# Nanobody variants against PatD

The target is the heterocyst frequency control protein PatD from Oscillatoriales.

Target sequence: MLTKEFHKAIAQFRQSLEKLQKTMVSDQSDVNQMTEAFGEVQTVFESRIMQLCDSDSQLQLQSYITETHKQMRLLGLDLRFLKASRHSATTRERLASMRDRISILIGYSTVVLDKTID

Starting nanobody, numbered sequentially along the chain: EVQLVESGGGLVQPGGSLRLSCAASGRISSFDFMAWYRQAPGKGRELVAGIVGKGHIFYADSVKGRFTISRDNAKNTLYLQMNSLRPEDTAVYYCAALKNVFGYSWKELPSAIDYWGQGTLVTVSS

A model of the two together, with the target as the first chain:
Amino acid sequence: MLTKEFHKAIAQFRQSLEKLQKTMVSDQSDVNQMTEAFGEVQTVFESRIMQLCDSDSQLQLQSYITETHKQMRLLGLDLRFLKASRHSATTRERLASMRDRISILIGYSTVVLDKTID
Amino acid sequence: EVQLVESGGGLVQPGGSLRLSCAASGRISSFDFMAWYRQAPGKGRELVAGIVGKGHIFYADSVKGRFTISRDNAKNTLYLQMNSLRPEDTAVYYCAALKNVFGYSWKELPSAIDYWGQGTLVTVSS
Repeated sequence: MLTKEFHKAIAQFRQSLEKLQKTMVSDQSDVNQMTEAFGEVQTVFESRIMQLCDSDSQLQLQSYITETHKQMRLLGLDLRFLKASRHSATTRERLASMRDRISILIGYSTVVLDKTID
Repeated sequence: EVQLVESGGGLVQPGGSLRLSCAASGRISSFDFMAWYRQAPGKGRELVAGIVGKGHIFYADSVKGRFTISRDNAKNTLYLQMNSLRPEDTAVYYCAALKNVFGYSWKELPSAIDYWGQGTLVTVSS
């Protein structure tokens, strides 16, 4: 069972991911805006999501935290490689990969929020 | 065992519309992910649109603004409204369902799908 506090934490995290996603919808990529939005996502993840230790949430919450942590590390790597990119084709591929990863992270949060709200 | 049956395909002129349905024999609310995939001749299956949970929707760039995915849990049916159809939309369209989304990227999902429908052909031609 997801407590009110955990629900708020996951909803806040999803909102921060949605803000990051919005920095990536235009043809113009602003790496500075993306970096700032990603920093907010990391802060919420570390201060709110990584603090979820409630065993009442069963294995589903543990799976969410574990898989979200993995995706956050990979997203951080994606951003680092994007900043190092020198070629437009490589930059486009990395942006596409990052958008997909952000989208699946939003999906993970959505699944947990949907299963625990009755 | 859940079965998925697609319907609503057919021949349509460019600019036309079709609405696809996917009837499920079990509760669609038990799936983390439901989606429409398509496969043109000689090509692999590609994700067209998907729903994660109750409302997180993904569209392929090629169909954004033209296609709308939705579901009706009471009828155990997934829908795809296709507007402004183009010849490149010609394909067999498949309904797909996955119980557990964790651990997969969008690219990995086709290999992880638990249930596939048989497909419905959409042909867009003058």

All structures and binding effects described here are computed, not measured.

## The CDR1 and CDR3 contacts

The first candidate is D32E+W106Y. In the nanobody's CDR1, D32 lies against target V111 and forms a salt bridge with target K115. In CDR3, W106 covers target D100, S103 and I104, hydrogen bonding to S103 and the backbone of D100.

Predicted binding is weaker, so the starting design stays. The new side chains cannot be placed reliably. Tyrosine may be too small to reproduce the indole's contacts, but either substitution could be responsible.

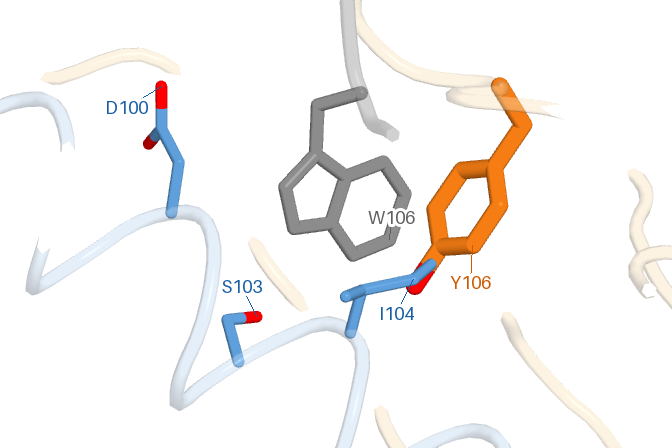
W106Y, overlaid on the earlier pose, with the old side chain in gray, the new one in orange and target D100, S103 and I104 in blue. In every panel, a dashed line is a polar contact in that particular model; the discussion ignores those that don't recur across predictions.

## CDR2 and CDR3 along the target helices

G55S adds a side chain to a CDR2 glycine that only grazes target D114. The substitution is expected to enhance affinity and is carried forward. S55 brushes target T110, a contact too slight to explain the gain.

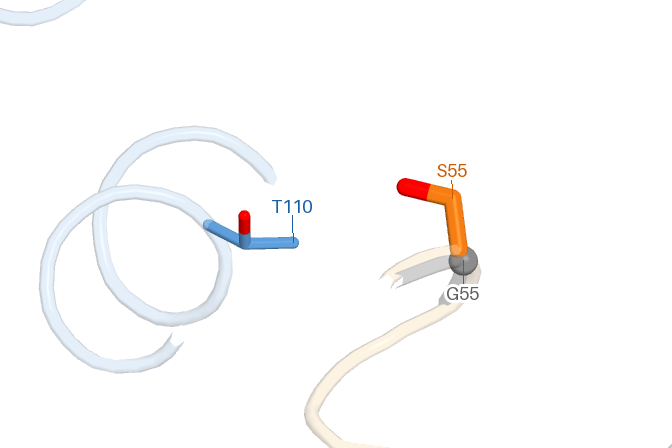
G55S beside target T110.

F102L changes a CDR3 ring that rests against target Q60, Y64, Y108, V111 and V112. This candidate is expected to be a stronger binder and becomes the best design so far. L102 meets target S63, Y64 and Y108. Its footprint is narrower, which suggests that fit beside the target's tyrosines matters more than reach.

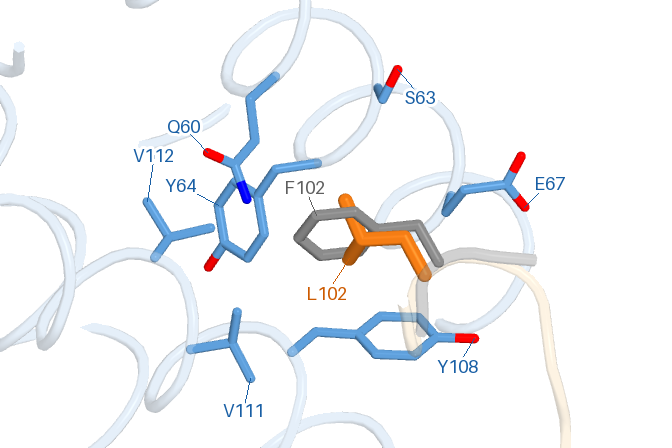
F102L among target Q60, S63, Y64, E67, Y108, V111 and V112.

Next comes H56Y+V101F. Nanobody H56 hydrogen bonds to the side chain and backbone of target S103 and also contacts I106, G107 and T110. Nanobody V101 only skims target I104, Y108 and V111.

The pair is predicted to be advantageous, and both substitutions are kept. Y56 covers the same target residues without the hydrogen bonds, F101 settles against target I104, G107, Y108 and V111, and nanobody L102 loses target S63. Because G107 has no side chain, it plausibly leaves room for broad rings to lie against the helix. This comparison cannot divide the credit between them.

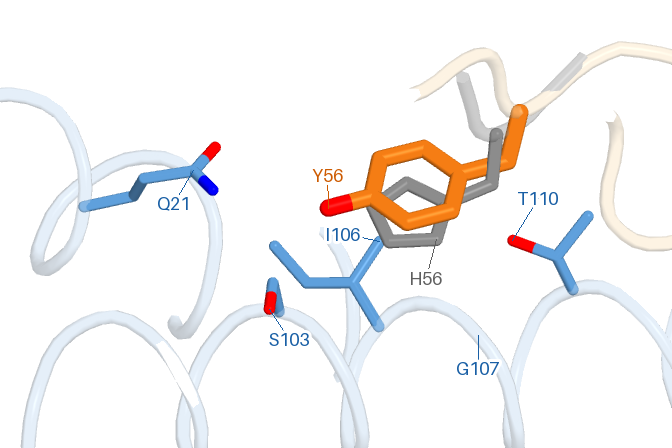
H56Y with target Q21, S103, I106, G107 and T110.

Y56I exchanges the ring over target S103, I106, G107 and T110 for a branched aliphatic group. It is expected to reduce affinity, so tyrosine stays. I56 makes no lasting target contact, although nanobody L102 regains target S63. Hydrophobicity alone seems insufficient here without the reach of a ring.

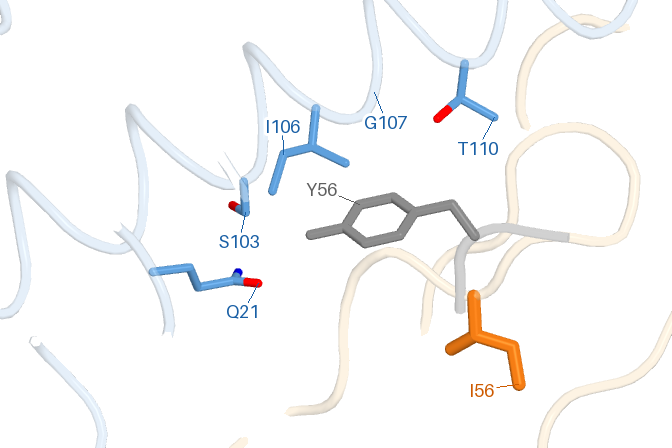
Y56I with target Q21, S103, I106, G107 and T110.

F101Q puts a polar amide where the nanobody's phenylalanine spans target I104, G107, Y108 and V111. Predicted binding is far weaker, and F101 is retained. Q101 contacts only target Y108, and nanobody W106 loses its hydrogen bond to the backbone of target D100. Glutamine probably covers this largely nonpolar patch poorly, with effects that spread along the loop.

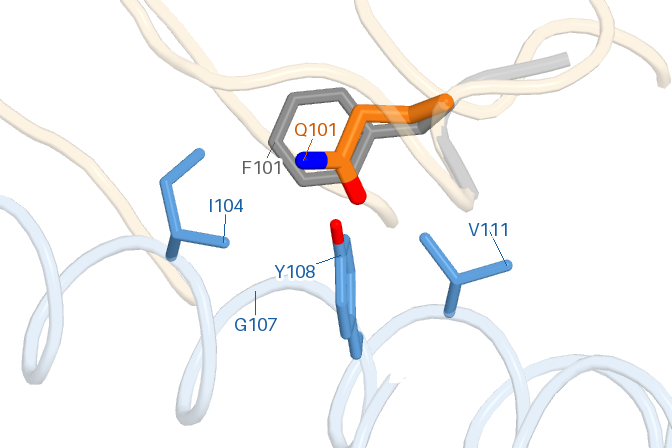
F101Q facing target I104, G107, Y108 and V111.

F58V+S105T alters two peripheral nanobody positions. F58 has no persistent target contact, and S105 lightly touches target I104. The candidate is expected to be a stronger binder and takes over as the best design so far.

V58 also stays clear of the target, while T105 grazes target Q71, I104 and Y108. These faint contacts do not account for the improvement. An effect on loop shape is possible, but neither substitution is tested alone.

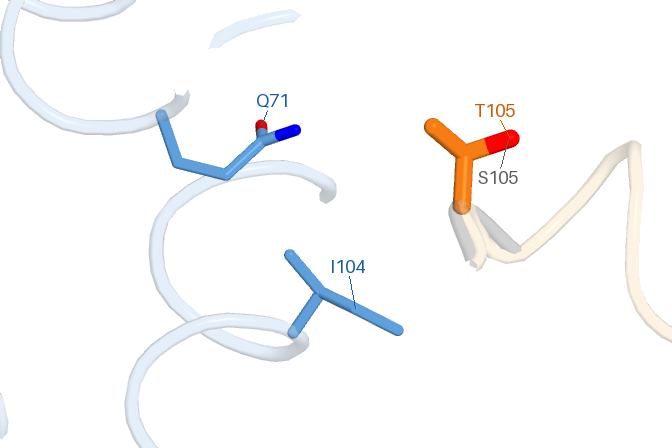
S105T near target Q71 and I104.

F101E+L102Q makes neighboring CDR3 residues polar. F101 covers target I104, G107, Y108 and V111, while L102 now lies against target S63, Y64, Y108 and V111. The combination is predicted to be severely damaging and is dropped.

Both new residues contact only target Y108, with Q102 hydrogen bonding to its backbone. Nanobody Y56 also gains a hydrogen bond to target Q21. These bonds apparently cannot repay the lost nonpolar contact and the cost of drawing polar groups out of water.

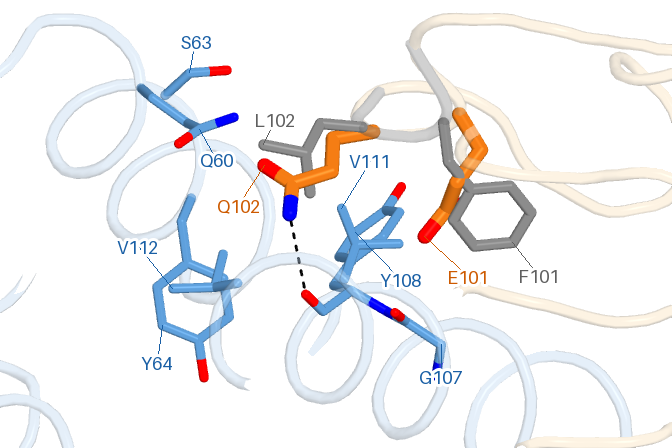
F101E+L102Q with target Q60, S63, Y64, G107, Y108, V111 and V112.

## The rim and the backbone contacts

G53K introduces a long, charged side chain at a CDR2 glycine that just reaches target T110, V111 and D114. Predicted binding is about the same, so glycine stays.

K53 makes fuller contact with those residues. Nanobody V52 gains target T110, while nanobody S55 and Y56 hydrogen bond to target D114 and the target S103 backbone, respectively. However, nanobody K54 no longer rests against D114, so gains and losses may cancel.

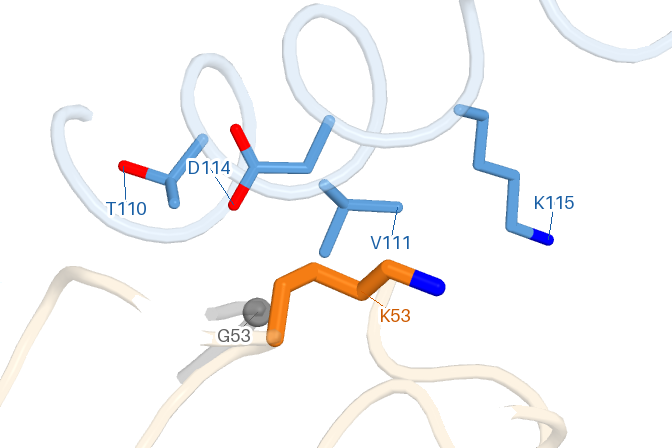
G53K beside target T110, V111, D114 and K115.

Y104R changes a CDR3 residue that hydrogen bonds to target Y108 through its own backbone. The substitution is predicted to be tolerated, without a gain, and is not adopted. R104 keeps the bond, as is reasonable for an interaction that uses no side-chain atoms.

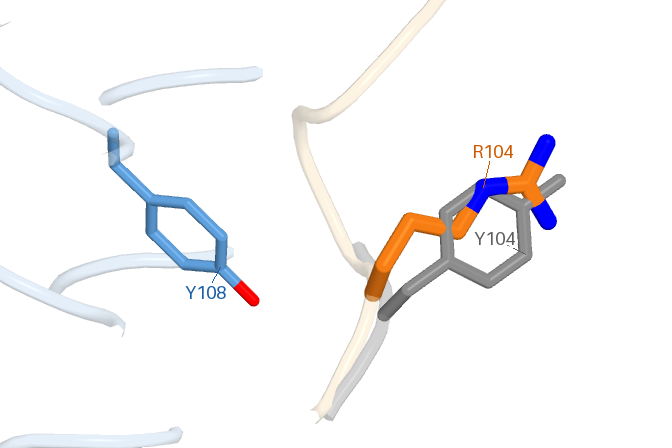
Y104R next to target Y108.

D32E+G103H involves both CDR1 and CDR3. In the best design so far, D32 touches target V111, and the backbone of G103 hydrogen bonds to target Y108. Expected affinity is essentially unchanged, and neither substitution is kept.

E32 retains V111 while adding a hydrogen bond to target Q60 and a salt bridge to target K115. H103 bonds to target E67 in place of Y108. The added polar contacts may bring little because they compete with water.

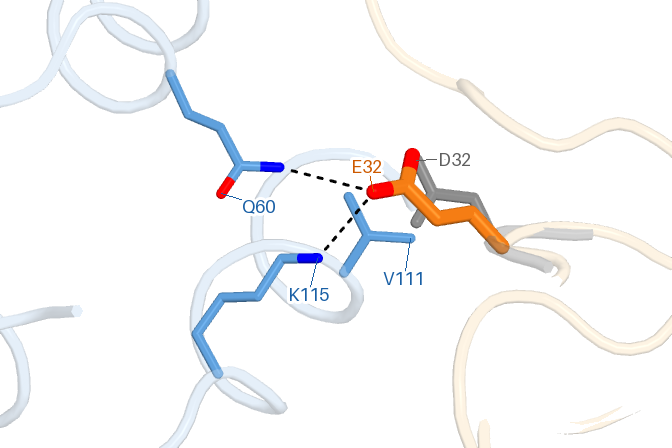
D32E with target Q60, V111 and K115.

T105M lengthens a nanobody side chain that skims target Q71, I104 and Y108. It is predicted to be neutral, leaving threonine in place. M105 lies against target D100, R101 and I104, but the cost of ordering a flexible methionine may offset the closer contact.

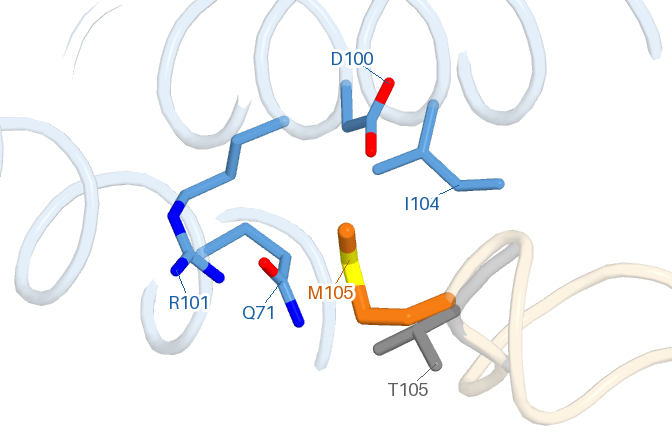
T105M among target Q71, D100, R101 and I104.

## CDR3 around target Y64 and Y108

F101S+L102S places small hydroxyl-bearing residues where the nanobody's side chains together cover target S63, Y64, I104, G107, Y108 and V111. This candidate is expected to be a much weaker binder and is set aside. Its pose is too uncertain for contacts to be assigned. Loss of nonpolar bulk is a likely cause, consistent with the earlier polar replacements.

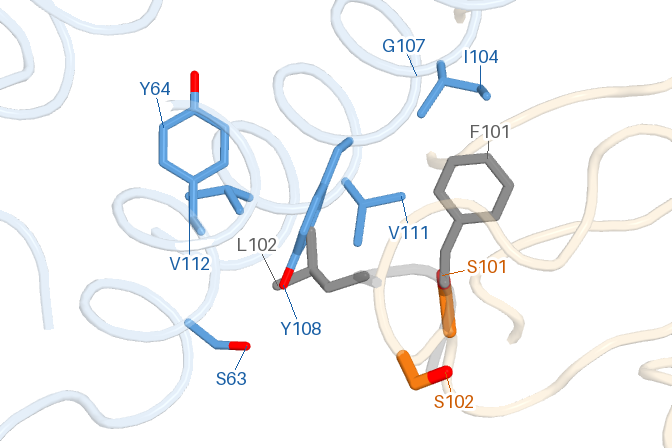
F101S+L102S with target S63, Y64, I104, G107, Y108, V111 and V112.

L102W enlarges the leucine that sits against target S63, Y64, Y108 and V111. The substitution is expected to reduce affinity, so leucine remains. W102 gives up target S63 and reaches target V112, much like the original phenylalanine. Both aromatic residues fare worse than leucine, suggesting that this site suits a compact aliphatic group.

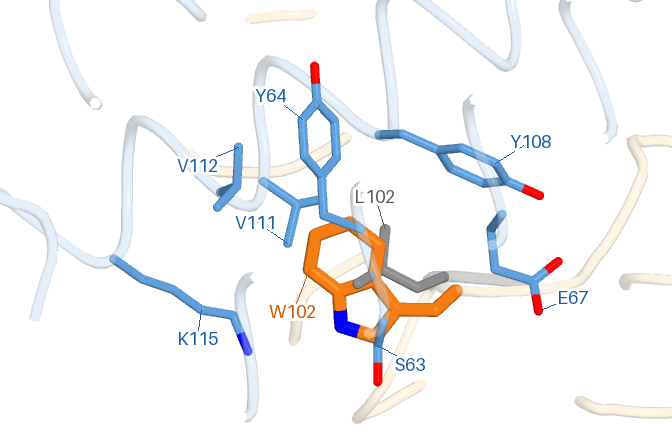
L102W among target S63, Y64, E67, Y108, V111, V112 and K115.

L102I keeps the size of that leucine but moves its branch point, again facing target S63, Y64, Y108 and V111. Predicted binding hardly changes, and L102 is retained. I102 trades target S63 for E67 and preserves the other contacts. Size and nonpolar character appear to matter more than exact branching.

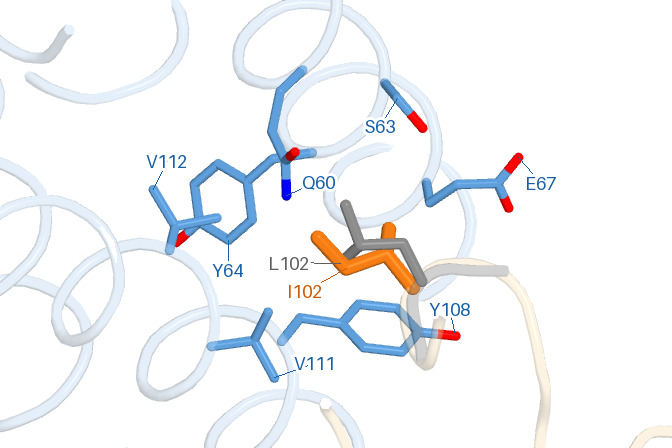
L102I among target Q60, S63, Y64, E67, Y108, V111 and V112.

Y104G removes the side chain from the nanobody residue whose backbone bonds to target Y108. The change is predicted to be damaging and is not kept. G104 still makes the bond, so the contacts do not explain the loss. Since arginine is tolerated here, glycine may leave the loop too flexible.

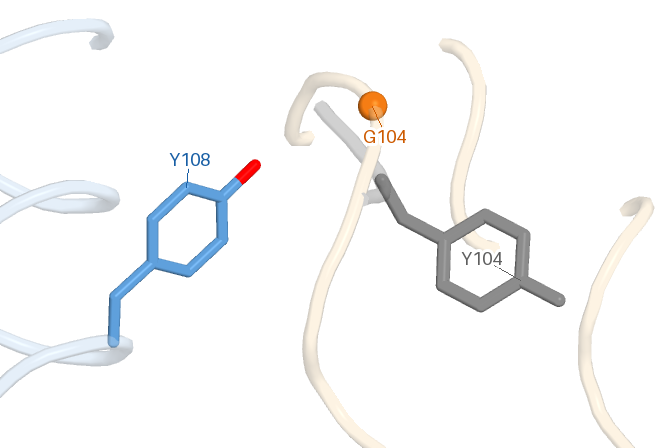
Y104G next to target Y108.

## The whole interface

The best design overall carries G55S+H56Y+F58V+V101F+F102L+S105T and is expected to be a far stronger binder than the start, with a confidently modelled interface.

Final sequence: EVQLVESGGGLVQPGGSLRLSCAASGRISSFDFMAWYRQAPGKGRELVAGIVGKSYIVYADSVKGRFTISRDNAKNTLYLQMNSLRPEDTAVYYCAALKNFLGYTWKELPSAIDYWGQGTLVTVSS

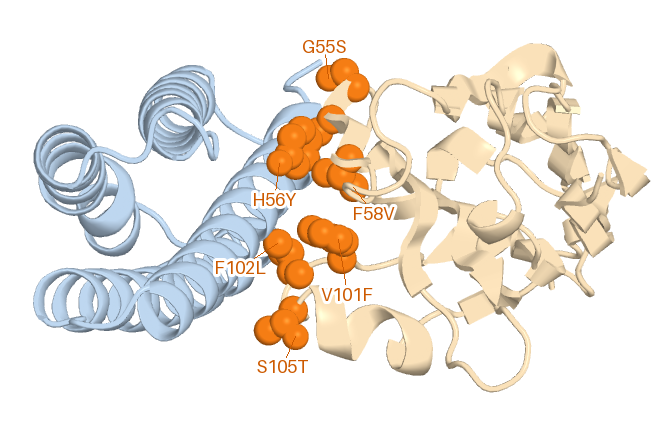
The final complex, with the target in pale blue, the nanobody in pale orange and the side chains that differ from the start as orange spheres.

The predictions favor a binder that covers the helical surface around target I104, G107, Y108 and V111, along with nearby Y64, with well-fitted nonpolar groups. On the nanobody, that means phenylalanine at 101, leucine or isoleucine at 102, and tyrosine at 56 reaching toward target I106 and T110. Backbone hydrogen bonds from nanobody K54, G103 and Y104 surround this core, and position 104 accepts tyrosine or arginine. Nanobody W106 holds the end near target D100 and S103 and seems worth keeping, although it is never varied alone.

The predictions disfavor polar residues at nanobody 101, alone or together with 102, as well as large rings at 102, isoleucine at 56 and glycine at 104. Extra hydrogen bonds or salt bridges at the rim do not reliably improve predicted affinity.